Student: How does a binder grip a site where charged side chains sit beside an exposed hydrophobic patch? The target is phage shock protein E from Chitinophagaceae, and the design is a 93-residue minibinder.

Target: MKTIQEIINSGEAMVIDVRTSSEFSIAHYPDAINIPLDELPKHLDQLKGSNKSIILYCRSGNRSGIGMNFLHQQGLKDVYNGGGLSDMLQYKN

Starting binder: QQNLTREEIERRIDEVLEVVEEARRVHGHPWRKLHRFMAPGADNVLDDDVDVEDARAFLLFMISMIKFQAKRERRRRGKRRRRGRRRRRRRRR

The two are predicted to dock like this:
């Protein structure tokens, strides 16, 4: 099983912020892509085609956990819950 | 499982919105009643001190999931109709 730190270090990670656009505009993980949780289903084809490890985060990990479970159920296995923005900002990059 | 029509999707969205609004008015924790609609593994969202943005995101995600399932059913029906056309049958349906 890969750790979040290992995935970030690989340079092959897609980091997705599933918070609202308003939350994202205030502060976010560098180079993160903002896809609010409710918009995740319409982006599924794009995510399937990326061939990258996917890290989801939100404010505290709740929304990103739901998003991760959704993507797992859709067949994307290389998807991880990075927790909150503060958790993500503690990882070395 | 039954195929969902456009009207059935809209009705389920209305039902979810009514449940969330009633829970918010009575208990202040609308998403707690939506737990049964969430993907497996979202256990940490049962806390009484639920963030408003998390609750709103859960509602919008549930609505999005209903629309997502309906879109997948339309794509499946479209593919079956194209296969029928390839056999040169009349287009009366």
């Amino acid at each position: 099983m890969k750790t979040i730190q290992e995935i970030i270090n690989s340079g092959e990670a897609m980091v997705i912020d599933v918070r609202t656009s308003s939350e994202f505009s205030i502060a976010h993980y560098p180079d993160a892509i903002n896809i609010p949780l409710d918009e995740l289903p319409k982006h599924l084809d794009q995510l399937k085609g990326s061939n990258k490890s996917i890290i989801l985060y939100c404010r505290s990990g709740n929304r990103s956990g739901i998003g991760m479970n959704f993507l797992h159920q859709q067949g994307l296995k290389d998807v991880y819950n990075g927790g909150g923005l503060s958790d993500m900002l503690q990882y070395k990059n | 499982q039954q195929n969902l029509t456009r009207e059935e999707i809209e009705r389920r969205i209305d039902e979810v919105l009514e449940v969330v609004e009633e829970a918010r008015r009575v208990h202040g924790h609308p998403w707690r009643k939506l737990h049964r609609f969430m993907a497996p593994g979202a256990d940490n969202v049962l806390d009484d001190d639920v963030d408003v943005e998390d609750a709103r995101a859960f509602l919008l995600f549930m609505i999005s999931m209903i629309k997502f399932q309906a879109k997948r059913e339309r794509r499946r029906r479209g593919k079956r109709r194209r296969r029928g056309r390839r056999r040169r049958r009349r287009r009366r349906r």

Tutor: It has to cover nonpolar surface without leaving buried polar groups unpaired. All structures and outcomes here come from comparing computed predictions, not from measurements. Each trial mutates the best binder so far, the baseline.

Student: Binder loop residue D51 forms a salt bridge with target R59, and L60 in helix 3 rests against target D38. Would dropping D51→Q + L60→H mean missing a better binder?

Tutor: No, drop it; predicted binding declines sharply. No reliable bound arrangement emerges. Losing the charge pair may matter, but the two mutations cannot be separated.

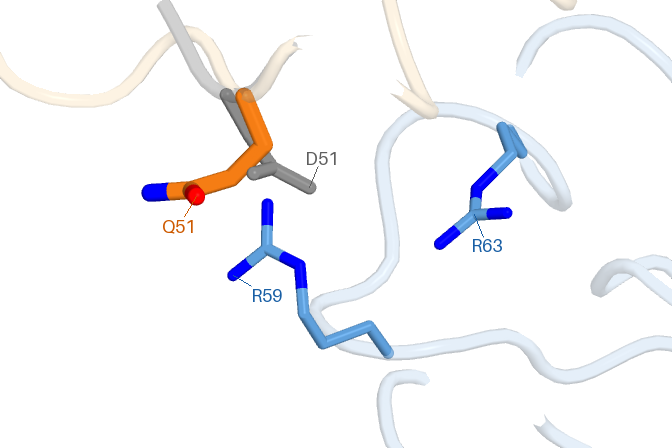
D51→Q near target R59 and R63, with the old side chain gray, the new one orange and target residues blue. Throughout, dashed lines are the polar contacts of just the one model drawn; the description keeps to bonds found in a majority of the models.

Student: D51→M + A57→L changes that same aspartate and a helix 3 alanine touching target R63. Gain, loss or neutral?

Tutor: A large predicted loss, with no trustworthy placement on the target. Both trials remove D51's charge, which suggests it matters, though leucine could also crowd target R63.

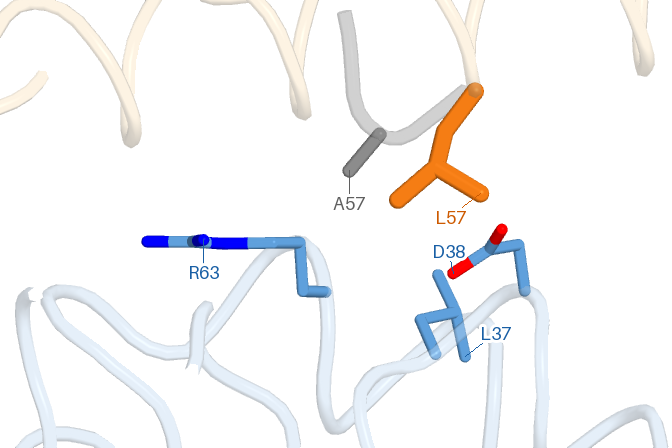
A57→L beside target L37, D38 and R63.

Student: Binder M65, in helix 3, lies against target F70. How does M65→Y change affinity?

Tutor: It is predicted to raise it, so this becomes the baseline. Tyrosine still meets target F70, and its rigid ring may suit that aromatic neighbor better than flexible methionine does.

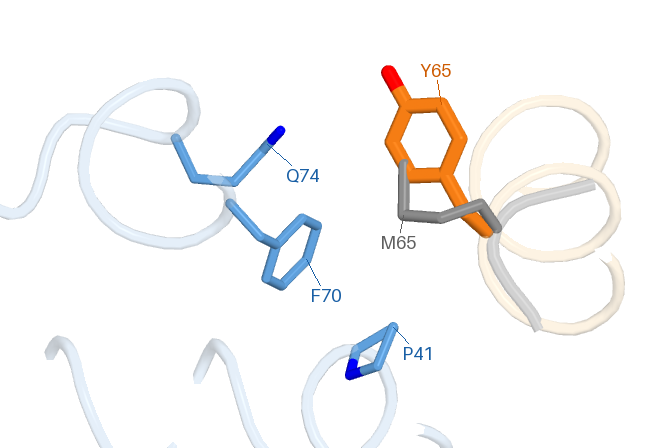
M65→Y among target P41, F70 and Q74.

Student: Binder loop residue V50 has no lasting contact, while F68 in helix 3 covers target P41, L44, F70 and Q74. True or false: V50→I + F68→V changes binding very little.

Tutor: False; modelled binding deteriorates greatly, and the complex becomes uncertain. Valine is probably too short to cover that patch, although V50→I may contribute.

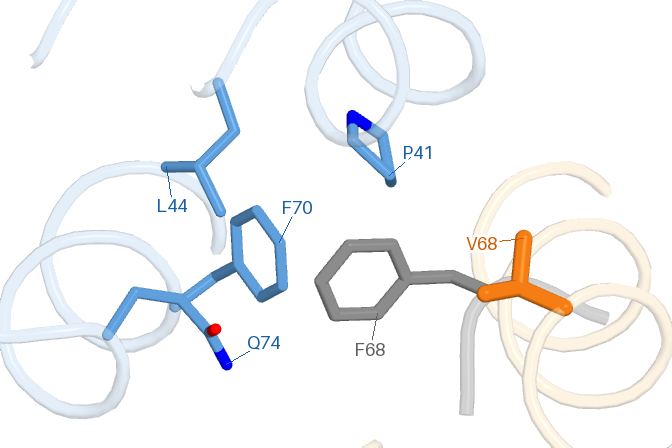
F68→V facing target P41, L44, F70 and Q74.

Student: Binder F37, in helix 2, touches target I66, N69, F70 and Q73, and binder L60 touches target D38. Does F37→Y + L60→N bind more poorly, as my colleague thinks?

Tutor: Yes, the prediction agrees. Y37 keeps target F70 and Q73 but loses I66 and N69, while N60 still meets target D38. The added hydroxyl may shift the ring, though neither mutation is tested alone.

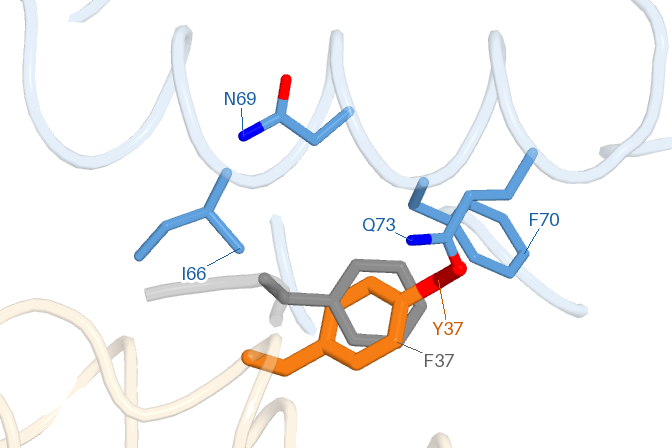
F37→Y with target I66, N69, F70 and Q73.

Student: Neither W31 nor G41, both in binder helix 2, holds a steady contact with the target. Does binding survive W31→L + G41→Q intact?

Tutor: Yes, and predicted binding improves greatly, so both join the baseline. L31 makes no lasting contact, and Q41 only grazes target I66 and N69. Elsewhere, binder Y65 gains a hydrogen bond to target Q74, while binder F68 leaves target F70 and Q74. Direct contacts hardly explain the gain. Replacing glycine may steady the helix, but either mutation could be responsible.

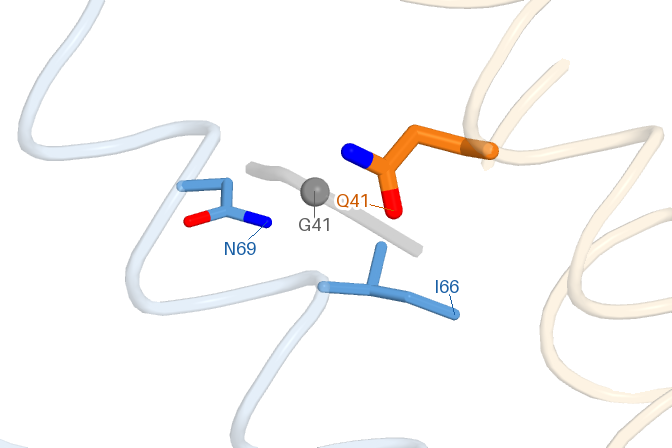
G41→Q near target I66 and N69, with the old binder laid onto the new pose.

Student: Binder N44, in helix 2, hydrogen-bonds to target N62 in the starting design but has no regular partner in this baseline. Would I miss a better binder by skipping N44→G?

Tutor: No; computed binding falls steeply. G44 has no regular partner either, yet binder D54 loses a salt bridge to target R59, and Y65 its bond to target Q74. Binder F68 regains target F70 and Q74, and F37's backbone bonds to target N69. Glycine may loosen the helix and shift the interface.

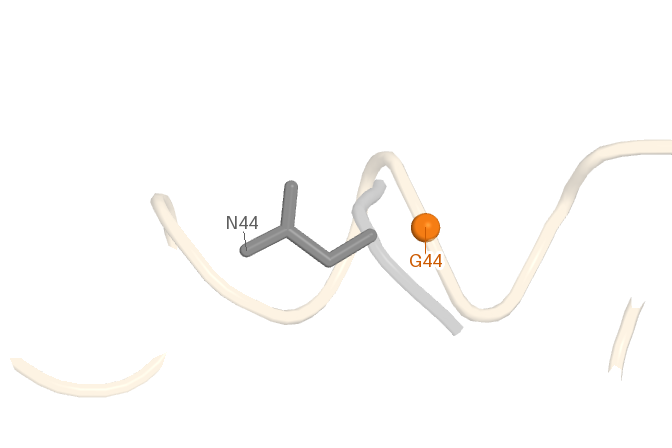
N44→G, with the old binder laid onto the new pose and no target residue near enough to draw.

Student: Binder F37 now touches target N69, F70 and Q73. Binder Y65 leans on target F70 and hydrogen-bonds to Q73 and Q74. How would you label F37→Q + Y65→F: gain, loss or neutral?

Tutor: A large predicted loss. Q37 hydrogen-bonds to target Q73 but gives up N69 and F70. F65 keeps target F70, which binder F68 also reaches, but has no hydroxyl for the glutamines. Lost packing and lost hydrogen bonds could both contribute.

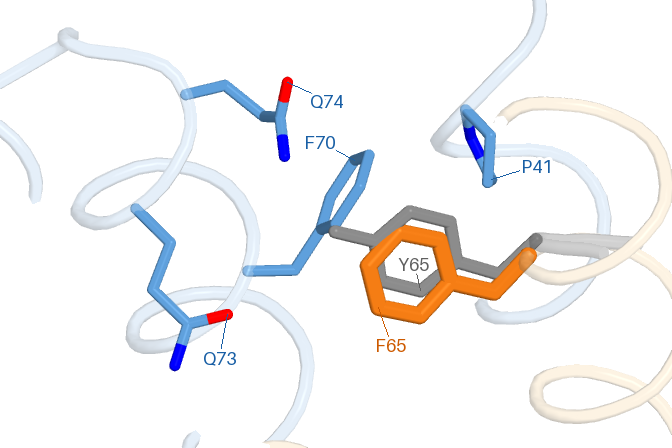
Y65→F with target P41, F70, Q73 and Q74.

Student: Binder A57 sits against target R63. What does A57→N alone do to affinity?

Tutor: It is expected to lower it greatly. Asparagine still touches target R63, so contacts alone don't explain this. A larger polar group may fit poorly here, and asparagine favors helices less than alanine does.

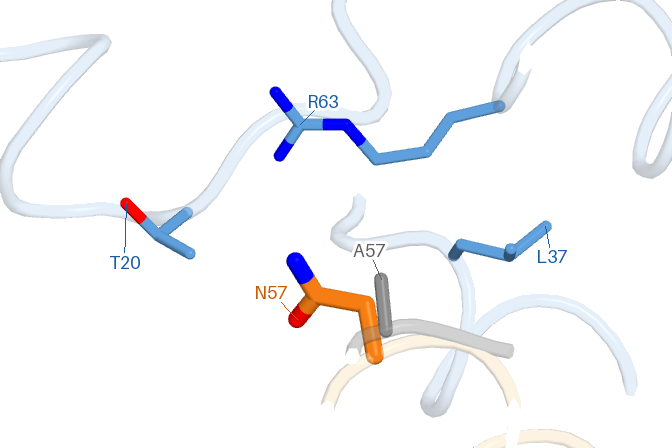
A57→N near target T20, L37 and R63.

Student: Binder F58, in helix 3, presses on target I66. True or false: F58→M makes little difference.

Tutor: False; predicted binding deteriorates. Methionine still reaches target I66, but binder Y65 loses its bond to target Q74 as F68 settles onto target F70 and Q74. The ring at 58 may help set the binder's position.

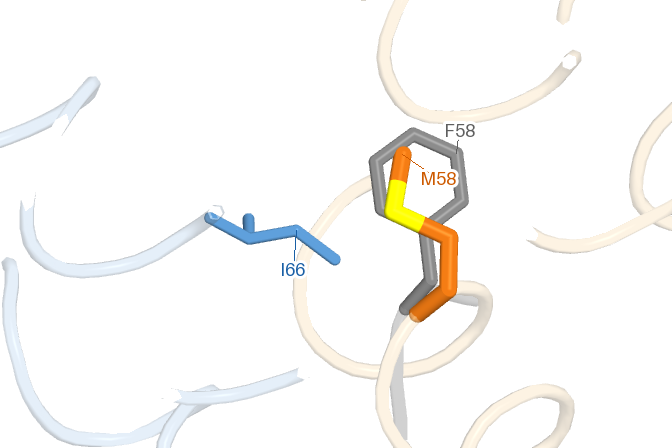
F58→M beside target I66.

Student: Binder H35, in helix 2, has no stable contact, whereas Y65 engages target F70, Q73 and Q74. My colleague expects H35→Y + Y65→H to bind more poorly. Do you agree?

Tutor: No, modelled binding is comparable, and the baseline stays. Y35 finds no steady partner. H65 keeps target F70 without the hydrogen bonds, and binder F68 also picks up F70. Those bonds may be dispensable given a polar ring, unless Y35 compensates indirectly.

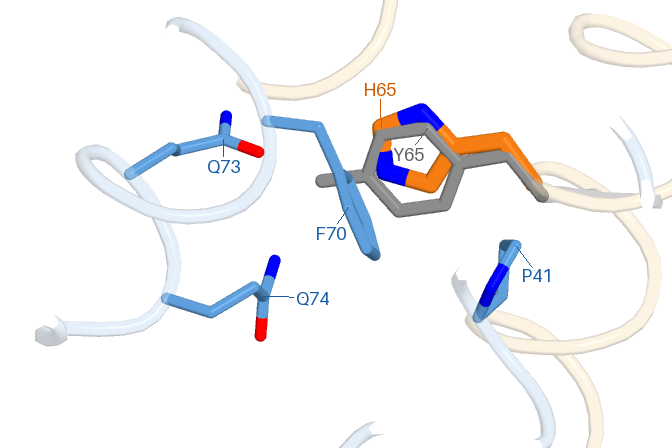
Y65→H with target P41, F70, Q73 and Q74.

Student: Binder D54, in helix 3, forms salt bridges with target R59 and R63 and a hydrogen bond with N62. Does binding come through D54→E intact?

Tutor: No, it is predicted to weaken. Glutamate keeps both salt bridges and lies along target R63, but the bond to N62 disappears. The longer side chain seems to preserve the charge pairing while spoiling the finer geometry.

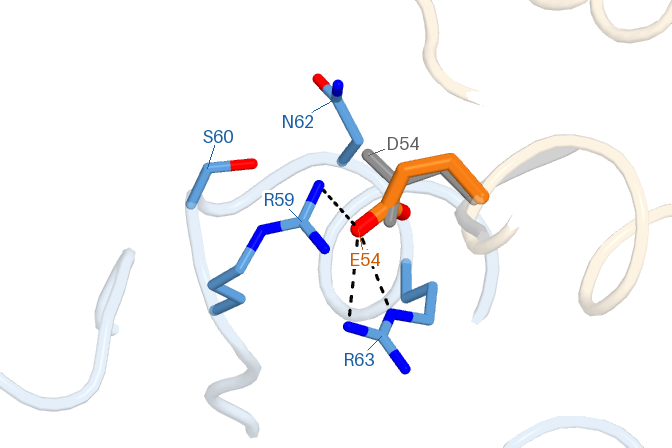
D54→E among target R59, S60, N62 and R63.

Student: Binder V50 now brushes target N62, and A57 contacts target R63. I'm tempted to drop V50→Y + A57→S. Would I miss an improvement?

Tutor: No, predicted binding is about the same, so neither is carried forward. Y50 rests on target N62, and S57 on target L37 and R63. Binder D49's backbone also bonds to target N62, and D54 nestles against target R63. The cost of stripping water from polar groups may offset these added contacts.

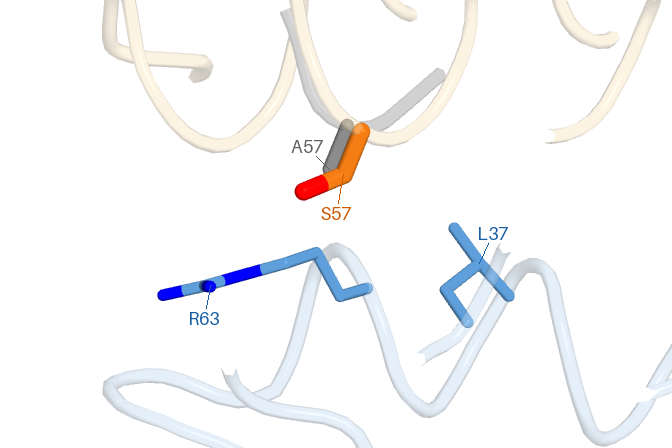
A57→S beside target L37 and R63.

Student: Binder F61, in helix 3, sits among target L37, D38, P41, I66 and F70. How does F61→Y affect affinity?

Tutor: The prediction is lower affinity. Y61 loses target D38 and P41, binder F37 loses target F70, and Y65 loses its bond to target Q74, although binder Y65 and F68 gain some packing. This mostly nonpolar pocket probably cannot take a hydroxyl without the binder shifting.

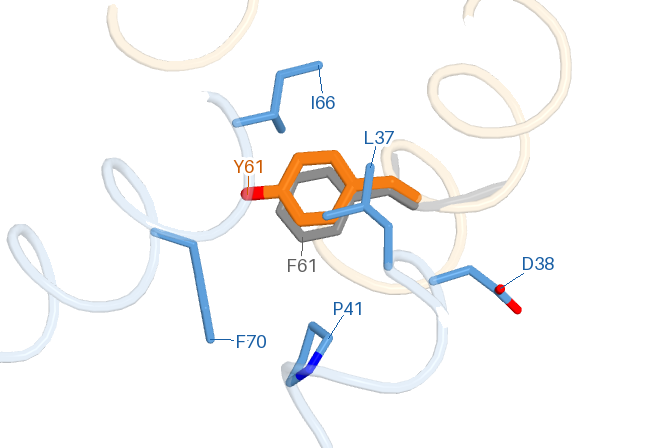
F61→Y among target L37, D38, P41, I66 and F70.

Student: Binder S64, in helix 3, touches target D38 and hydrogen-bonds to its backbone. True or false: S64→L leaves binding nearly unchanged.

Tutor: False; computed binding weakens. Leucine touches target D38 but cannot make that bond, and binder F68 loses target L44. A small hydrogen-bonding side chain seems more useful here than added bulk.

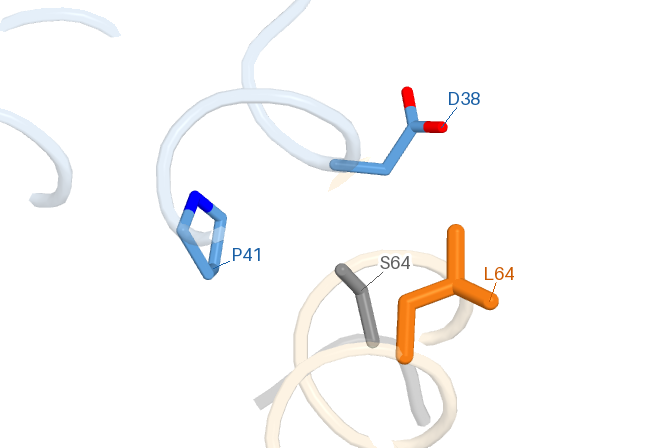
S64→L near target D38 and P41.

Student: D54→Q + Y65→M alters the binder's partner for target R59, N62 and R63, and its partner for target F70, Q73 and Q74. Is my colleague's guess of poorer binding borne out?

Tutor: Yes, predicted binding is far poorer. Q54 hydrogen-bonds to target S60 and N62 but forms no salt bridges. M65 touches target P41 and F70 without bonding to the glutamines. Both mutations plausibly hurt, since one removes a charge and the other undoes an earlier gain.

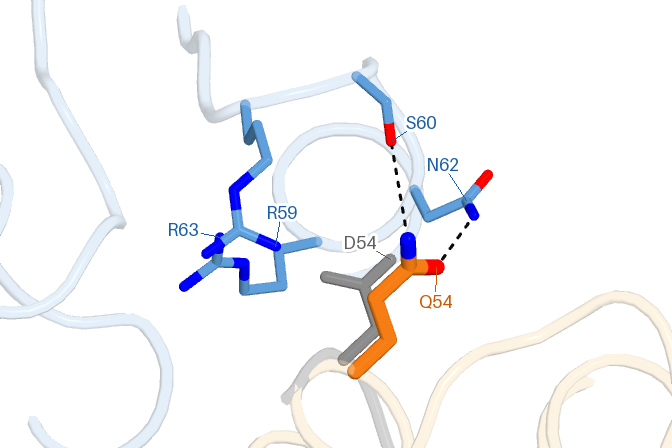
D54→Q among target R59, S60, N62 and R63.

Student: Which design comes out best overall?

Tutor: The one carrying W31→L + G41→Q + M65→Y. Its interface is confidently modelled, and it is predicted to bind far better than the start.

Final binder: QQNLTREEIERRIDEVLEVVEEARRVHGHPLRKLHRFMAPQADNVLDDDVDVEDARAFLLFMISYIKFQAKRERRRRGKRRRRGRRRRRRRRR

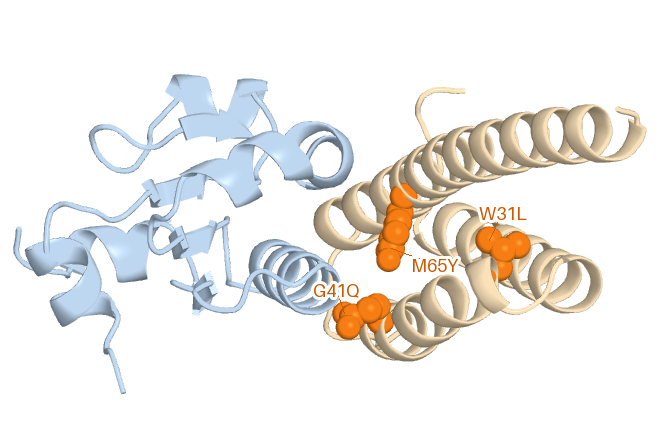
The final complex, with the target pale blue, the binder pale orange and side chains that differ from the start as orange spheres.

Student: So what does this target want from a binder?

Tutor: The predictions favor aromatic side chains over the hydrophobic patch: binder F61 at its center, F58 on target I66, F68 on target P41 and L44, and F37 and Y65 on target F70. Tyrosine at 65 also reaches the target's glutamines, though histidine is tolerated in one pairing.

For target R59 and R63, they favor aspartate at binder 54 and probably at 51. Binder 57 seems best kept small, and serine at 64 suits the backbone of target D38. Helix 2 fares better with L31 and Q41 together, despite their scant contact.

They argue against glycine at binder 44, a longer acid at 54, asparagine at 57, methionine at 58, a hydroxyl on the ring at 61 and leucine at 64. Less certainly, because the mutations come in pairs, they also discourage neutralizing either aspartate or removing the rings at 37 and 68.